# Minibinder mutations against a Planctomycetaceae transport-associated protein

The target is the transport-associated protein from Planctomycetaceae bacterium, possibly a single domain of it.

Target sequence: MTIREDRVDLADEIQTALQLNPYLTRNGVRCETKQGCVTLHGEVNSFFQKQMATETLRKLRGIEEIDNQLTVNWE

Starting binder sequence: SIEEMMAQMSPRERRAFREAIRIVRRILRESEDAARRILREAKRALREGRKSLGPALLLTLREIVRERGIRVSKEIIKYMADYVMLAAAEQ

The two are predicted to dock like this:
Amino acid sequence: MTIREDRVDLADEIQTALQLNPYLTRNGVRCETKQGCVTLHGEVNSFFQKQMATETLRKLRGIEEIDNQLTVNWE
Amino acid sequence: SIEEMMAQMSPRERRAFREAIRIVRRILRESEDAARRILREAKRALREGRKSLGPALLLTLREIVRERGIRVSKEIIKYMADYVMLAAAEQ
Repeated sequence: MTIREDRVDLADEIQTALQLNPYLTRNGVRCETKQGCVTLHGEVNSFFQKQMATETLRKLRGIEEIDNQLTVNWE
Repeated sequence: SIEEMMAQMSPRERRAFREAIRIVRRILRESEDAARRILREAKRALREGRKSLGPALLLTLREIVRERGIRVSKEIIKYMADYVMLAAAEQ
């Protein structure tokens, strides 16, 4: 078990980054974290938004893997 | 990236997205007026942020393909908008 930064803050940091992203709806995206692996659930309105969720998390440290399971609803 | 976006698509969705990319690239190469209109609306949509694909961008793309005689489905227009938005955001 190698800790490269404060794990206790990771989930909060992720949620904050997603909430501050102007391209994402606040109520449409949820995340789950486990040992640096992040899974995104929920619904977005375009593939652009789905990709922006991944790009937002890539800017954060301490994330080993991103599993983007967001679904795209064009409406 | 575009490659990552496509990796998350079904094979059918990827084919449609590639077609959309070809159409956008053709338009941008052939018409400075269309390119300026697309860029303006993409930047506006990025500033507005939390809305879906930006209704004005979608309308502009539909107008441009109609003016140029390009027959595309509503689905292809939406993929064109996705490509334009991603390209503008990665600027």

All structures and binding effects described here come from computation, and none has been measured.

## Variant 1: Glu4Gln

Glu4, in the binder's first helix, hydrogen-bonds to target Gln51 and forms a salt bridge with target Arg58, but also lies near the like-charged target Glu55. With Gln in its place, computed binding is about the same, so the starting design remains the baseline.

The variant cannot be placed reliably on the target. Neutralizing this side chain may remove an attraction and a repulsion that roughly cancel.

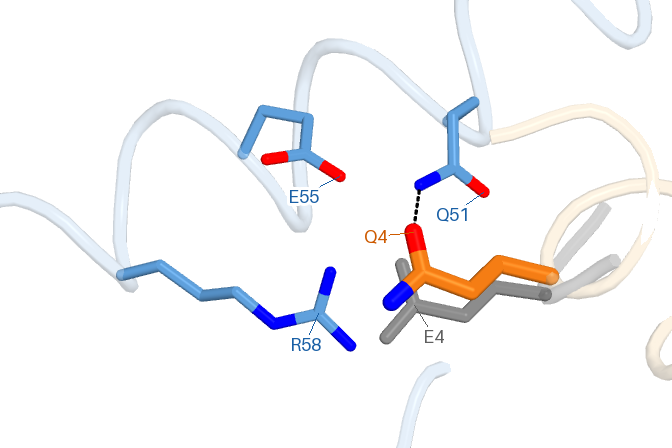
Glu4Gln beside target Gln51, Glu55 and Arg58, with the old side chain in gray, the new one in orange and target residues in blue. The close-ups each come from a single predicted structure, whose polar contacts are dashed; the description keeps to bonds found in a majority of the models.

## Variant 2: Lys78Glu

Binder Lys78, in helix 5, rests against target Trp74. Reversing its charge is predicted to impair binding, and Lys stays.

The new contacts are uncertain. A carboxylate is plausibly a poorer neighbor for the indole ring, especially with the target's acidic Glu75 next along the chain.

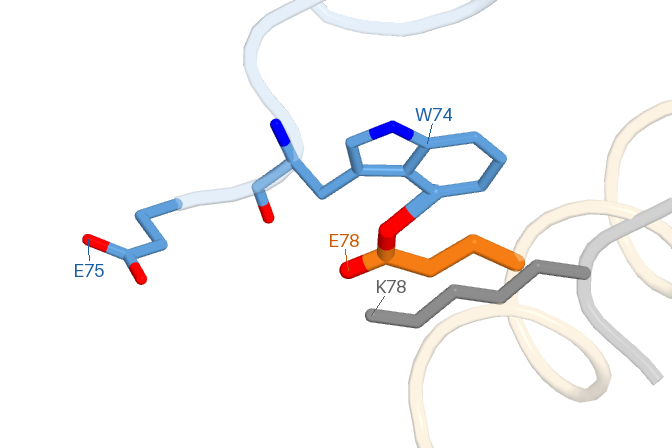
Lys78Glu with target Trp74 and Glu75.

## Variant 3: Ser1Thr, Arg50Lys and Tyr79Lys

The backbone of binder Ser1 hydrogen-bonds to target Glu55. Binder Arg50, in a loop, grazes target Pro22, Thr25 and Gln49, while Tyr79 in helix 5 lies against target Phe47 and Trp74. The triple mutant scores below the baseline and is dropped.

No dependable binding arrangement emerges. Losing the aromatic ring at 79 is the least conservative change and a reasonable suspect, but its effect is not isolated.

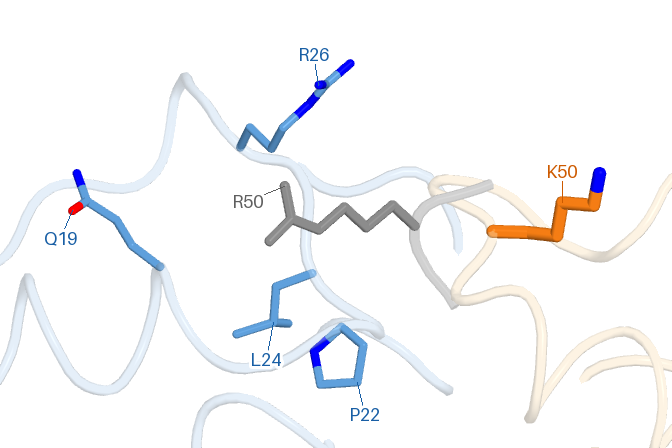
Arg50Lys with target Gln19, Pro22, Leu24 and Arg26.

## Variant 4: Asp82Glu

From helix 5, binder Asp82 hydrogen-bonds to the backbone of target Phe47 and Phe48 and presses against Phe47. Computed binding goes up with Glu, and this variant becomes the baseline.

Glu82 keeps those interactions, adds packing against target Ser46 and hydrogen-bonds to target Trp74. Binder Glu75 now meets Trp74 too. Target Phe47 and Phe48 lie at the start of a helix, where free backbone NH groups suit a carboxylate. The extra methylene probably lets the acid cap that helix while also reaching the tryptophan.

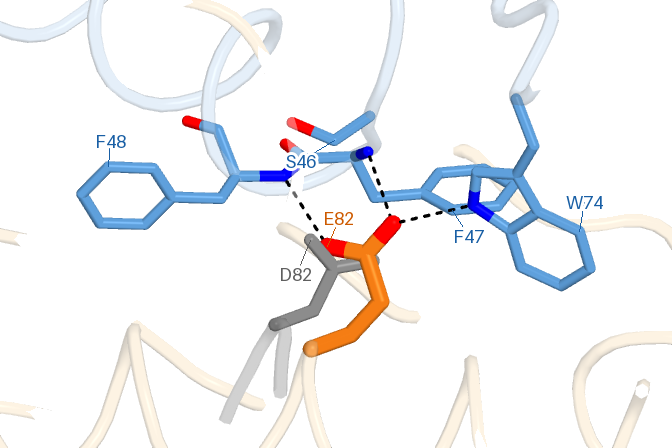
Asp82Glu with target Ser46, Phe47, Phe48 and Trp74.

## Variant 5: Gln8Lys and Glu82Asp

Binder Gln8, in helix 1, touches and hydrogen-bonds to target Lys50. Binder Glu82 links the target's Phe47–Phe48 backbone to Trp74. Mutating both is expected to give a much weaker binder, so the baseline holds.

The modelled complex is too uncertain to supply contacts. Shortening residue 82 undoes the previous gain, and Lys8 would put a positive charge beside the target's lysine. Both may contribute.

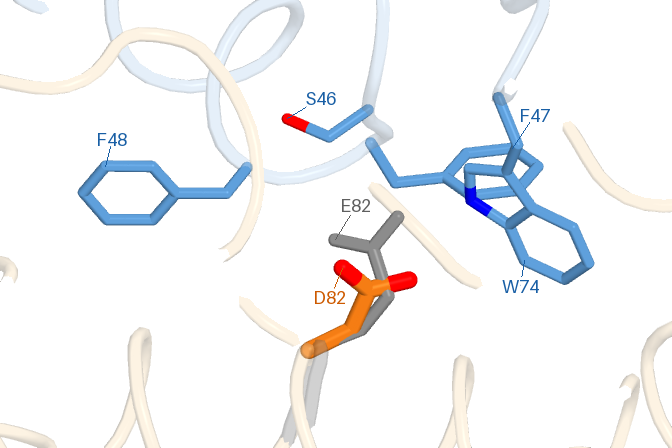
Glu82Asp, overlaid on the earlier design's pose, with target Ser46, Phe47, Phe48 and Trp74.

## Variant 6: Leu86Asp

In the baseline, Leu86 of the binder's helix 5 makes only glancing contact with target Phe48, Gln51 and Met52. Computed binding goes down sharply with Asp, and Leu is retained.

The variant has no well-defined position on the target. A short, charged side chain would likely be costly to strip of water beside phenylalanine and methionine. Even a lightly touching residue can have strict chemical requirements.

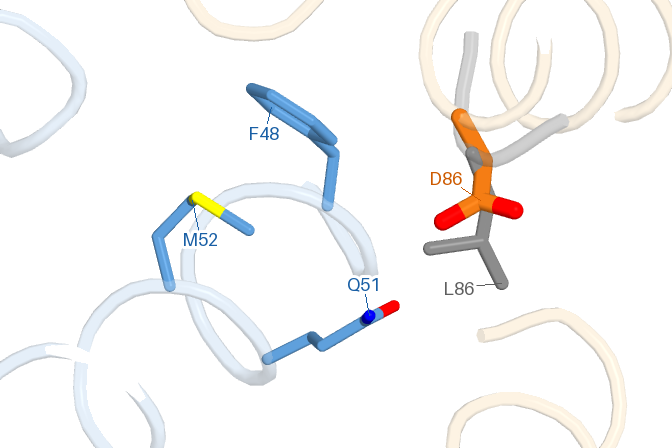
Leu86Asp with target Phe48, Gln51 and Met52.

## Variant 7: Arg50Phe, Lys78Asn and Ala89Glu

Binder Arg50 brushes target Tyr23 and Gln49, Lys78 leans on target Trp74, and Ala89 in helix 5 touches target Phe48. The combination scores level with the baseline and is not adopted.

Phe50 finds no lasting partner, while Asn78 and Glu89 keep their predecessors' packing. The largely preserved contacts fit the flat result, although opposing effects could be hidden within it.

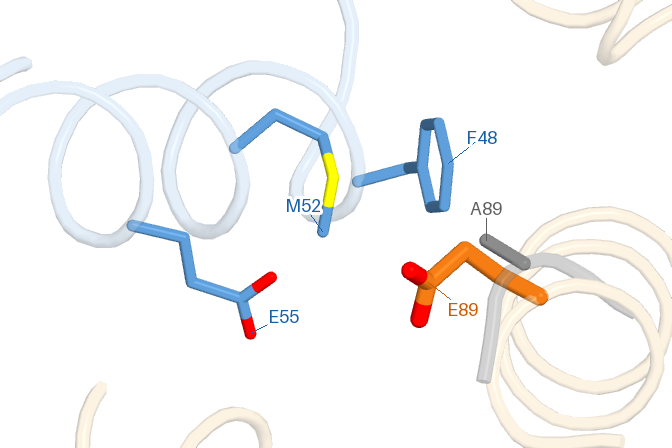
Ala89Glu with target Phe48, Met52 and Glu55.

## Variant 8: Lys51Arg

The binder's loop residue Lys51 lies against target Leu24 and Thr25, and its backbone hydrogen-bonds to target Gln49. Arg leaves computed binding essentially unchanged, and the baseline keeps Lys.

Arg51 holds no persistent contact with the target, which suggests that the lysine's interactions contribute little.

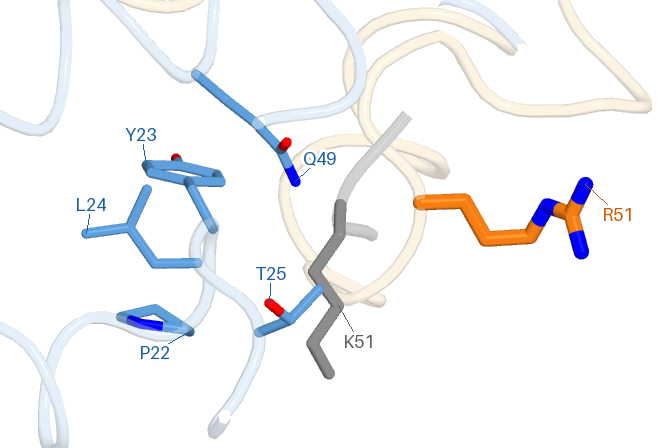
Lys51Arg with target Pro22, Tyr23, Leu24, Thr25 and Gln49.

## Variant 9: Glu32Ser and Glu82Asp

Binder Glu32, in helix 3, has no regular contact with the target, whereas Glu82 engages target Ser46, Phe47, Phe48 and Trp74. This pair of mutations is predicted to impair binding and is set aside.

Ser32 also stays clear of the target. Asp82 keeps the backbone hydrogen bonds and Phe47 packing but loses Ser46 and Trp74, and binder Lys51 leaves target Thr25. The shorter reach at 82 is the likely cause, mirroring variant 4.

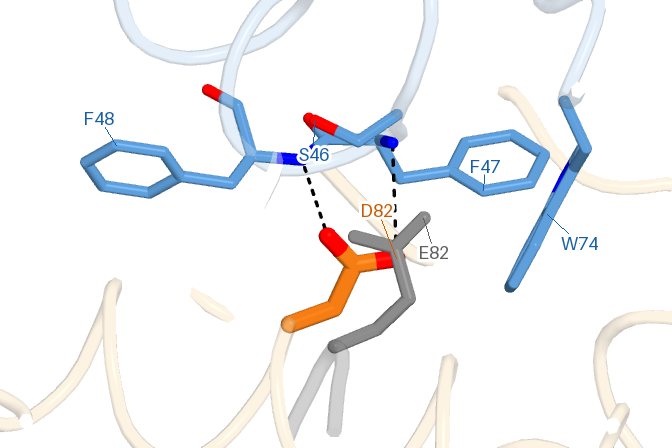
Glu82Asp with target Ser46, Phe47, Phe48 and Trp74.

## Variant 10: Arg50Phe, Thr60Ala and Lys78Asn

Binder Arg50 skims target Tyr23 and Gln49, Thr60 in helix 4 has no stable target partner, and Lys78 contacts target Trp74. The variant scores above the baseline, and all three mutations are carried forward.

Phe50 lightly touches target Pro22, Tyr23 and Gln49, Ala60 remains off the interface, and Asn78 still meets Trp74. Binder Leu86 settles against target Phe48. Variant 7 shares two of these mutations without a gain, so the difference may involve adding Ala60, which favors helices, or omitting Glu89. The contacts do not settle it.

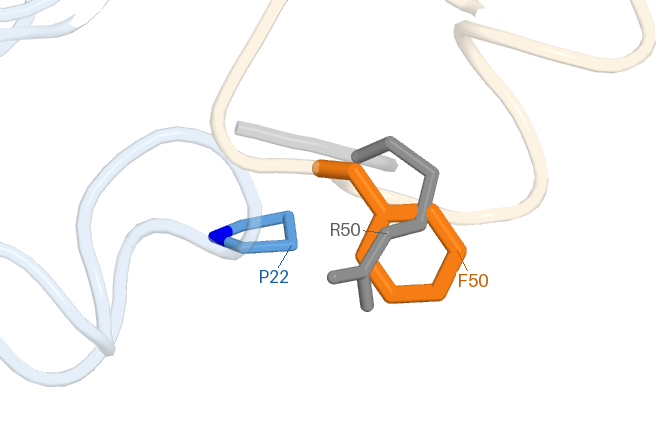
Arg50Phe with target Pro22.

## Variant 11: Ser52Gly

Ser52, in the same binder loop as Phe50, only just reaches target Asn45 and Gln49. The Gly variant is expected to be a stronger binder and takes over as the baseline.

Gly52 sits in faint contact with target Asn45, Ser46 and Gln49, while binder Lys51 loses its backbone hydrogen bond to Gln49. These changes do not explain the gain. Glycine may allow the loop a less strained conformation.

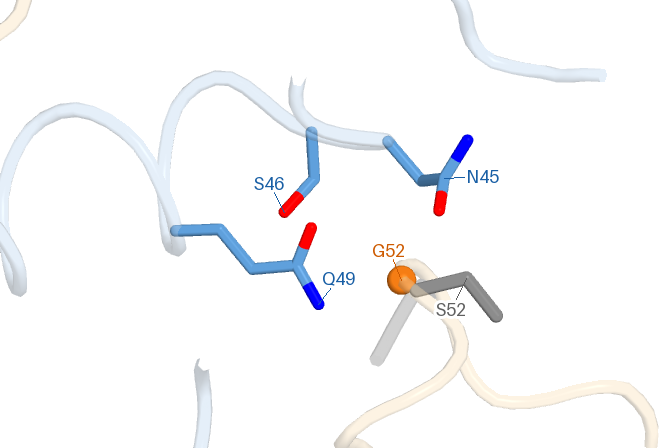
Ser52Gly with target Asn45, Ser46 and Gln49.

## Variant 12: Glu82Lys

Binder Glu82 hydrogen-bonds to target Trp74 and the Phe47–Phe48 backbone, and nestles against Ser46 and Phe47. With Lys here, computed binding goes down steeply. Glu82 stays.

No trustworthy bound structure results. Lysine's ammonium group cannot accept hydrogen bonds from backbone or indole NH groups, and it would face the partially positive end of the target helix. Together with the Asp variants, this suggests that both charge and length matter.

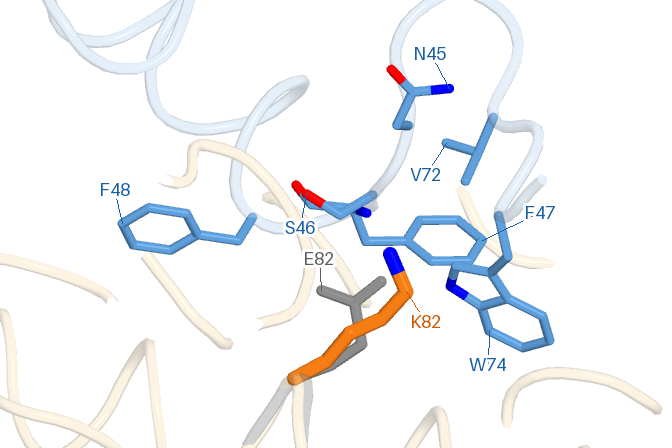
Glu82Lys, overlaid on the earlier design's pose, with target Asn45, Ser46, Phe47, Phe48, Val72 and Trp74.

## Variant 13: Glu75Ile and Tyr79Lys

Both residues belong to the binder's helix 5, where Glu75 touches target Trp74 and Tyr79 contacts target Phe47 and Trp74. The double mutant scores far below the baseline and is discarded.

Its placement on the target is unresolved. Tyr79Lys has now appeared in two unfavorable variants, consistent with a need for a ring against these aromatics, though Ile75 may share the blame.

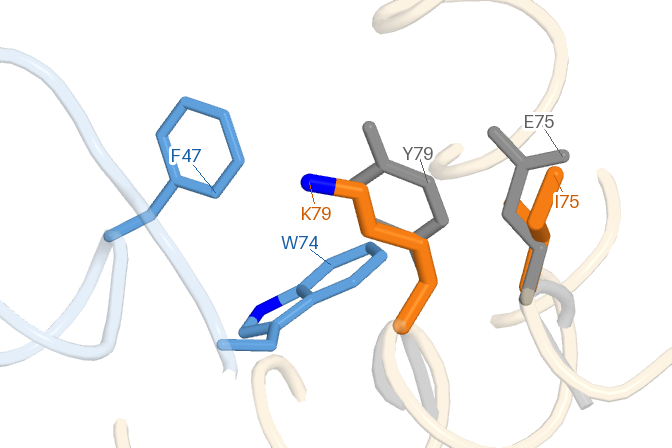
Tyr79Lys and Glu75Ile, overlaid on the earlier design's pose, with target Phe47 and Trp74.

## Variant 14: Leu86Met and Ala89Glu

Binder Leu86 and Ala89, about a turn apart on helix 5, both lie against target Phe48. Together the mutations are predicted to improve binding, and both enter the baseline.

Met86 spreads across target Phe48, Gln51 and Met52. Glu89 contacts Phe48 and Met52, although its charge sits near target Glu55. Elsewhere, binder Ser1 and Phe50 gain backbone hydrogen bonds to target Glu55 and Pro22, respectively. Binder Met5 trades target Phe48 for Gln51, and binder Leu53 leaves target Trp74. The longer side chains probably cover the Phe48–Met52 surface more fully, but neither is tested alone.

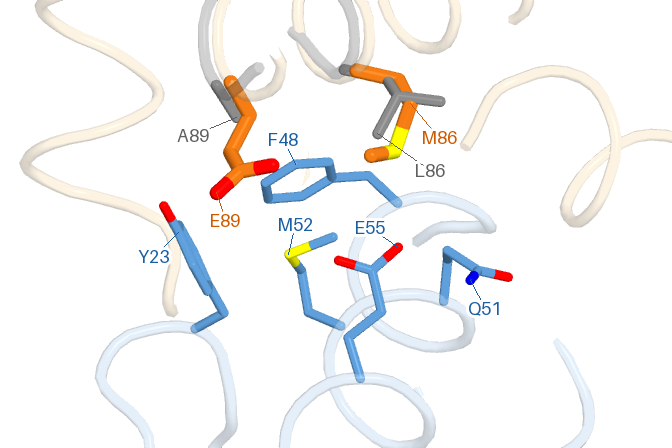
Leu86Met and Ala89Glu with target Tyr23, Phe48, Gln51, Met52 and Glu55.

## Variant 15: Met9Leu, Glu75Leu and Asn78Tyr

Binder Met9, in the loop after helix 1, rests on target Phe47, while binder Glu75 and Asn78 flank target Trp74. This variant is expected to be a far weaker binder, and none of its mutations is kept.

The predicted arrangement is too doubtful to interpret. Branched leucines or the bulky tyrosine might fit poorly around the target's rings, but the effects cannot be separated.

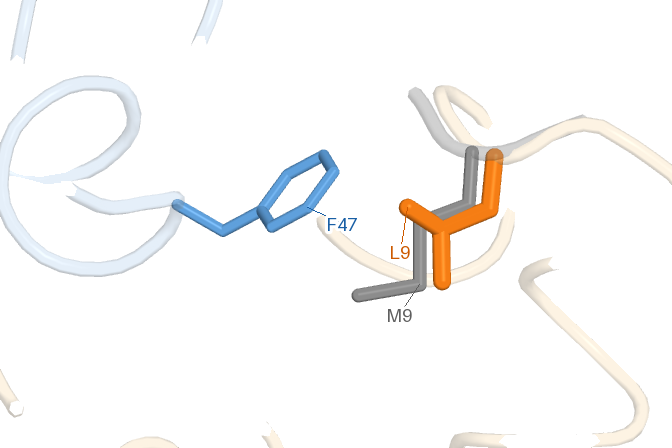
Met9Leu, overlaid on the earlier design's pose, with target Phe47.

## Variant 16: Glu90Ser

Glu90, near the end of the binder's helix 5, has no sustained target contact in the baseline. Computed binding hardly moves with Ser, so Glu remains.

Ser90 is likewise unengaged, which probably explains the tolerance. Binder Gln8 gains a hydrogen bond to target Gln51 and binder Leu53 returns to target Trp74, without evident benefit.

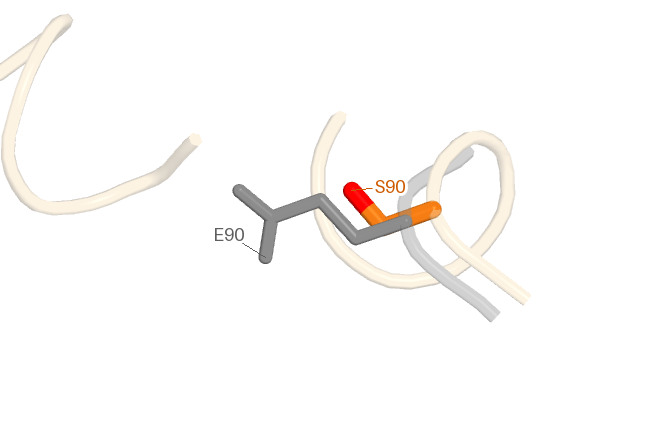
Glu90Ser, with no target residue near enough to draw.

## Variant 17: Ala87Val

Binder Ala87, also in helix 5, makes no consistent contact with the target. The Val variant scores on a par with the baseline and is not taken forward.

Val87 does not engage the target either, so its added bulk apparently has nothing there to pack against.

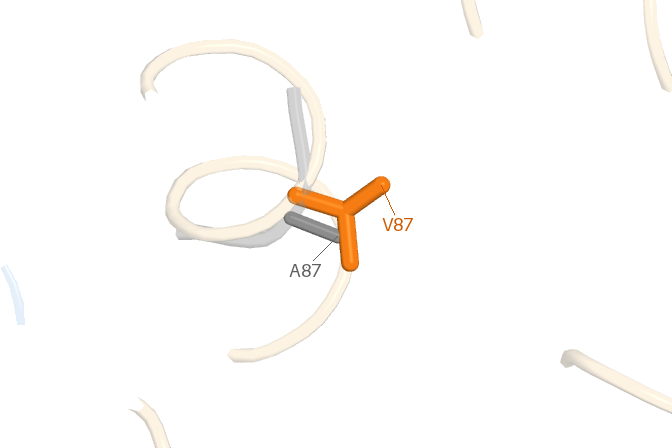
Ala87Val, with no target residue near enough to draw.

## The final design and what the target wants

The best design overall is variant 14, which carries Arg50Phe, Ser52Gly, Thr60Ala, Lys78Asn, Asp82Glu, Leu86Met and Ala89Glu. It is predicted to bind far better than the starting design, and its interface is modelled with confidence.

Final binder sequence: SIEEMMAQMSPRERRAFREAIRIVRRILRESEDAARRILREAKRALREGFKGLGPALLLALREIVRERGIRVSKEIINYMAEYVMMAAEEQ

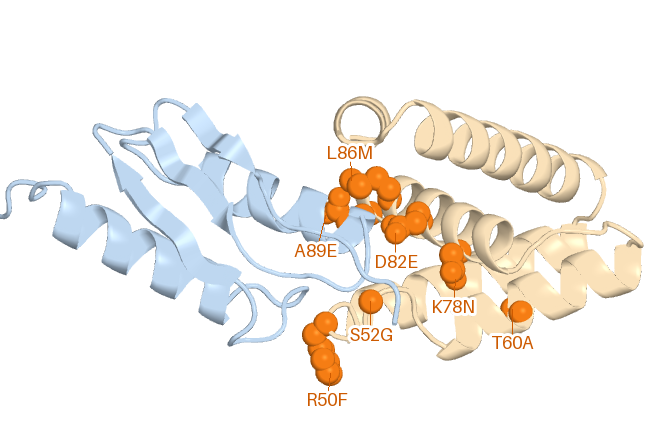
The final complex, with the target in pale blue, the binder in pale orange and side chains that differ from the start as orange spheres.

The predictions favor a binder that caps the target helix at Phe47 and Phe48 and covers the surrounding aromatic rings. The clearest requirement is Glu at binder position 82, an acid long enough to reach both that backbone and target Trp74. Asp is less favorable and Lys much less so.

Around this anchor, the favored design places Tyr79 against target Phe47 and Trp74, with Glu75 and Asn78 also on Trp74. Binder Met5 and Met9 cover Phe47, while binder Leu46, Met85, Met86 and Glu89 surround Phe48. Position 86 appears to need a nonpolar side chain, and pairing Met86 with Glu89 extends coverage to target Met52.

At the edges, binder Gln8 hydrogen-bonds to target Lys50, and Glu4 pairs with target Arg58, though Gln serves about as well at position 4. The predictions prefer Gly at binder position 52, in a loop whose backbone bonds to target Pro22 and Gln49. The substitutions tried at binder positions 51, 87 and 90 make little difference.

In the binder, the predictions argue against Lys82, Asp86 and Glu78. Lys8, Lys79, Leu9, Tyr78 and Ile or Leu at 75 also warrant caution, although they are tested only in combinations.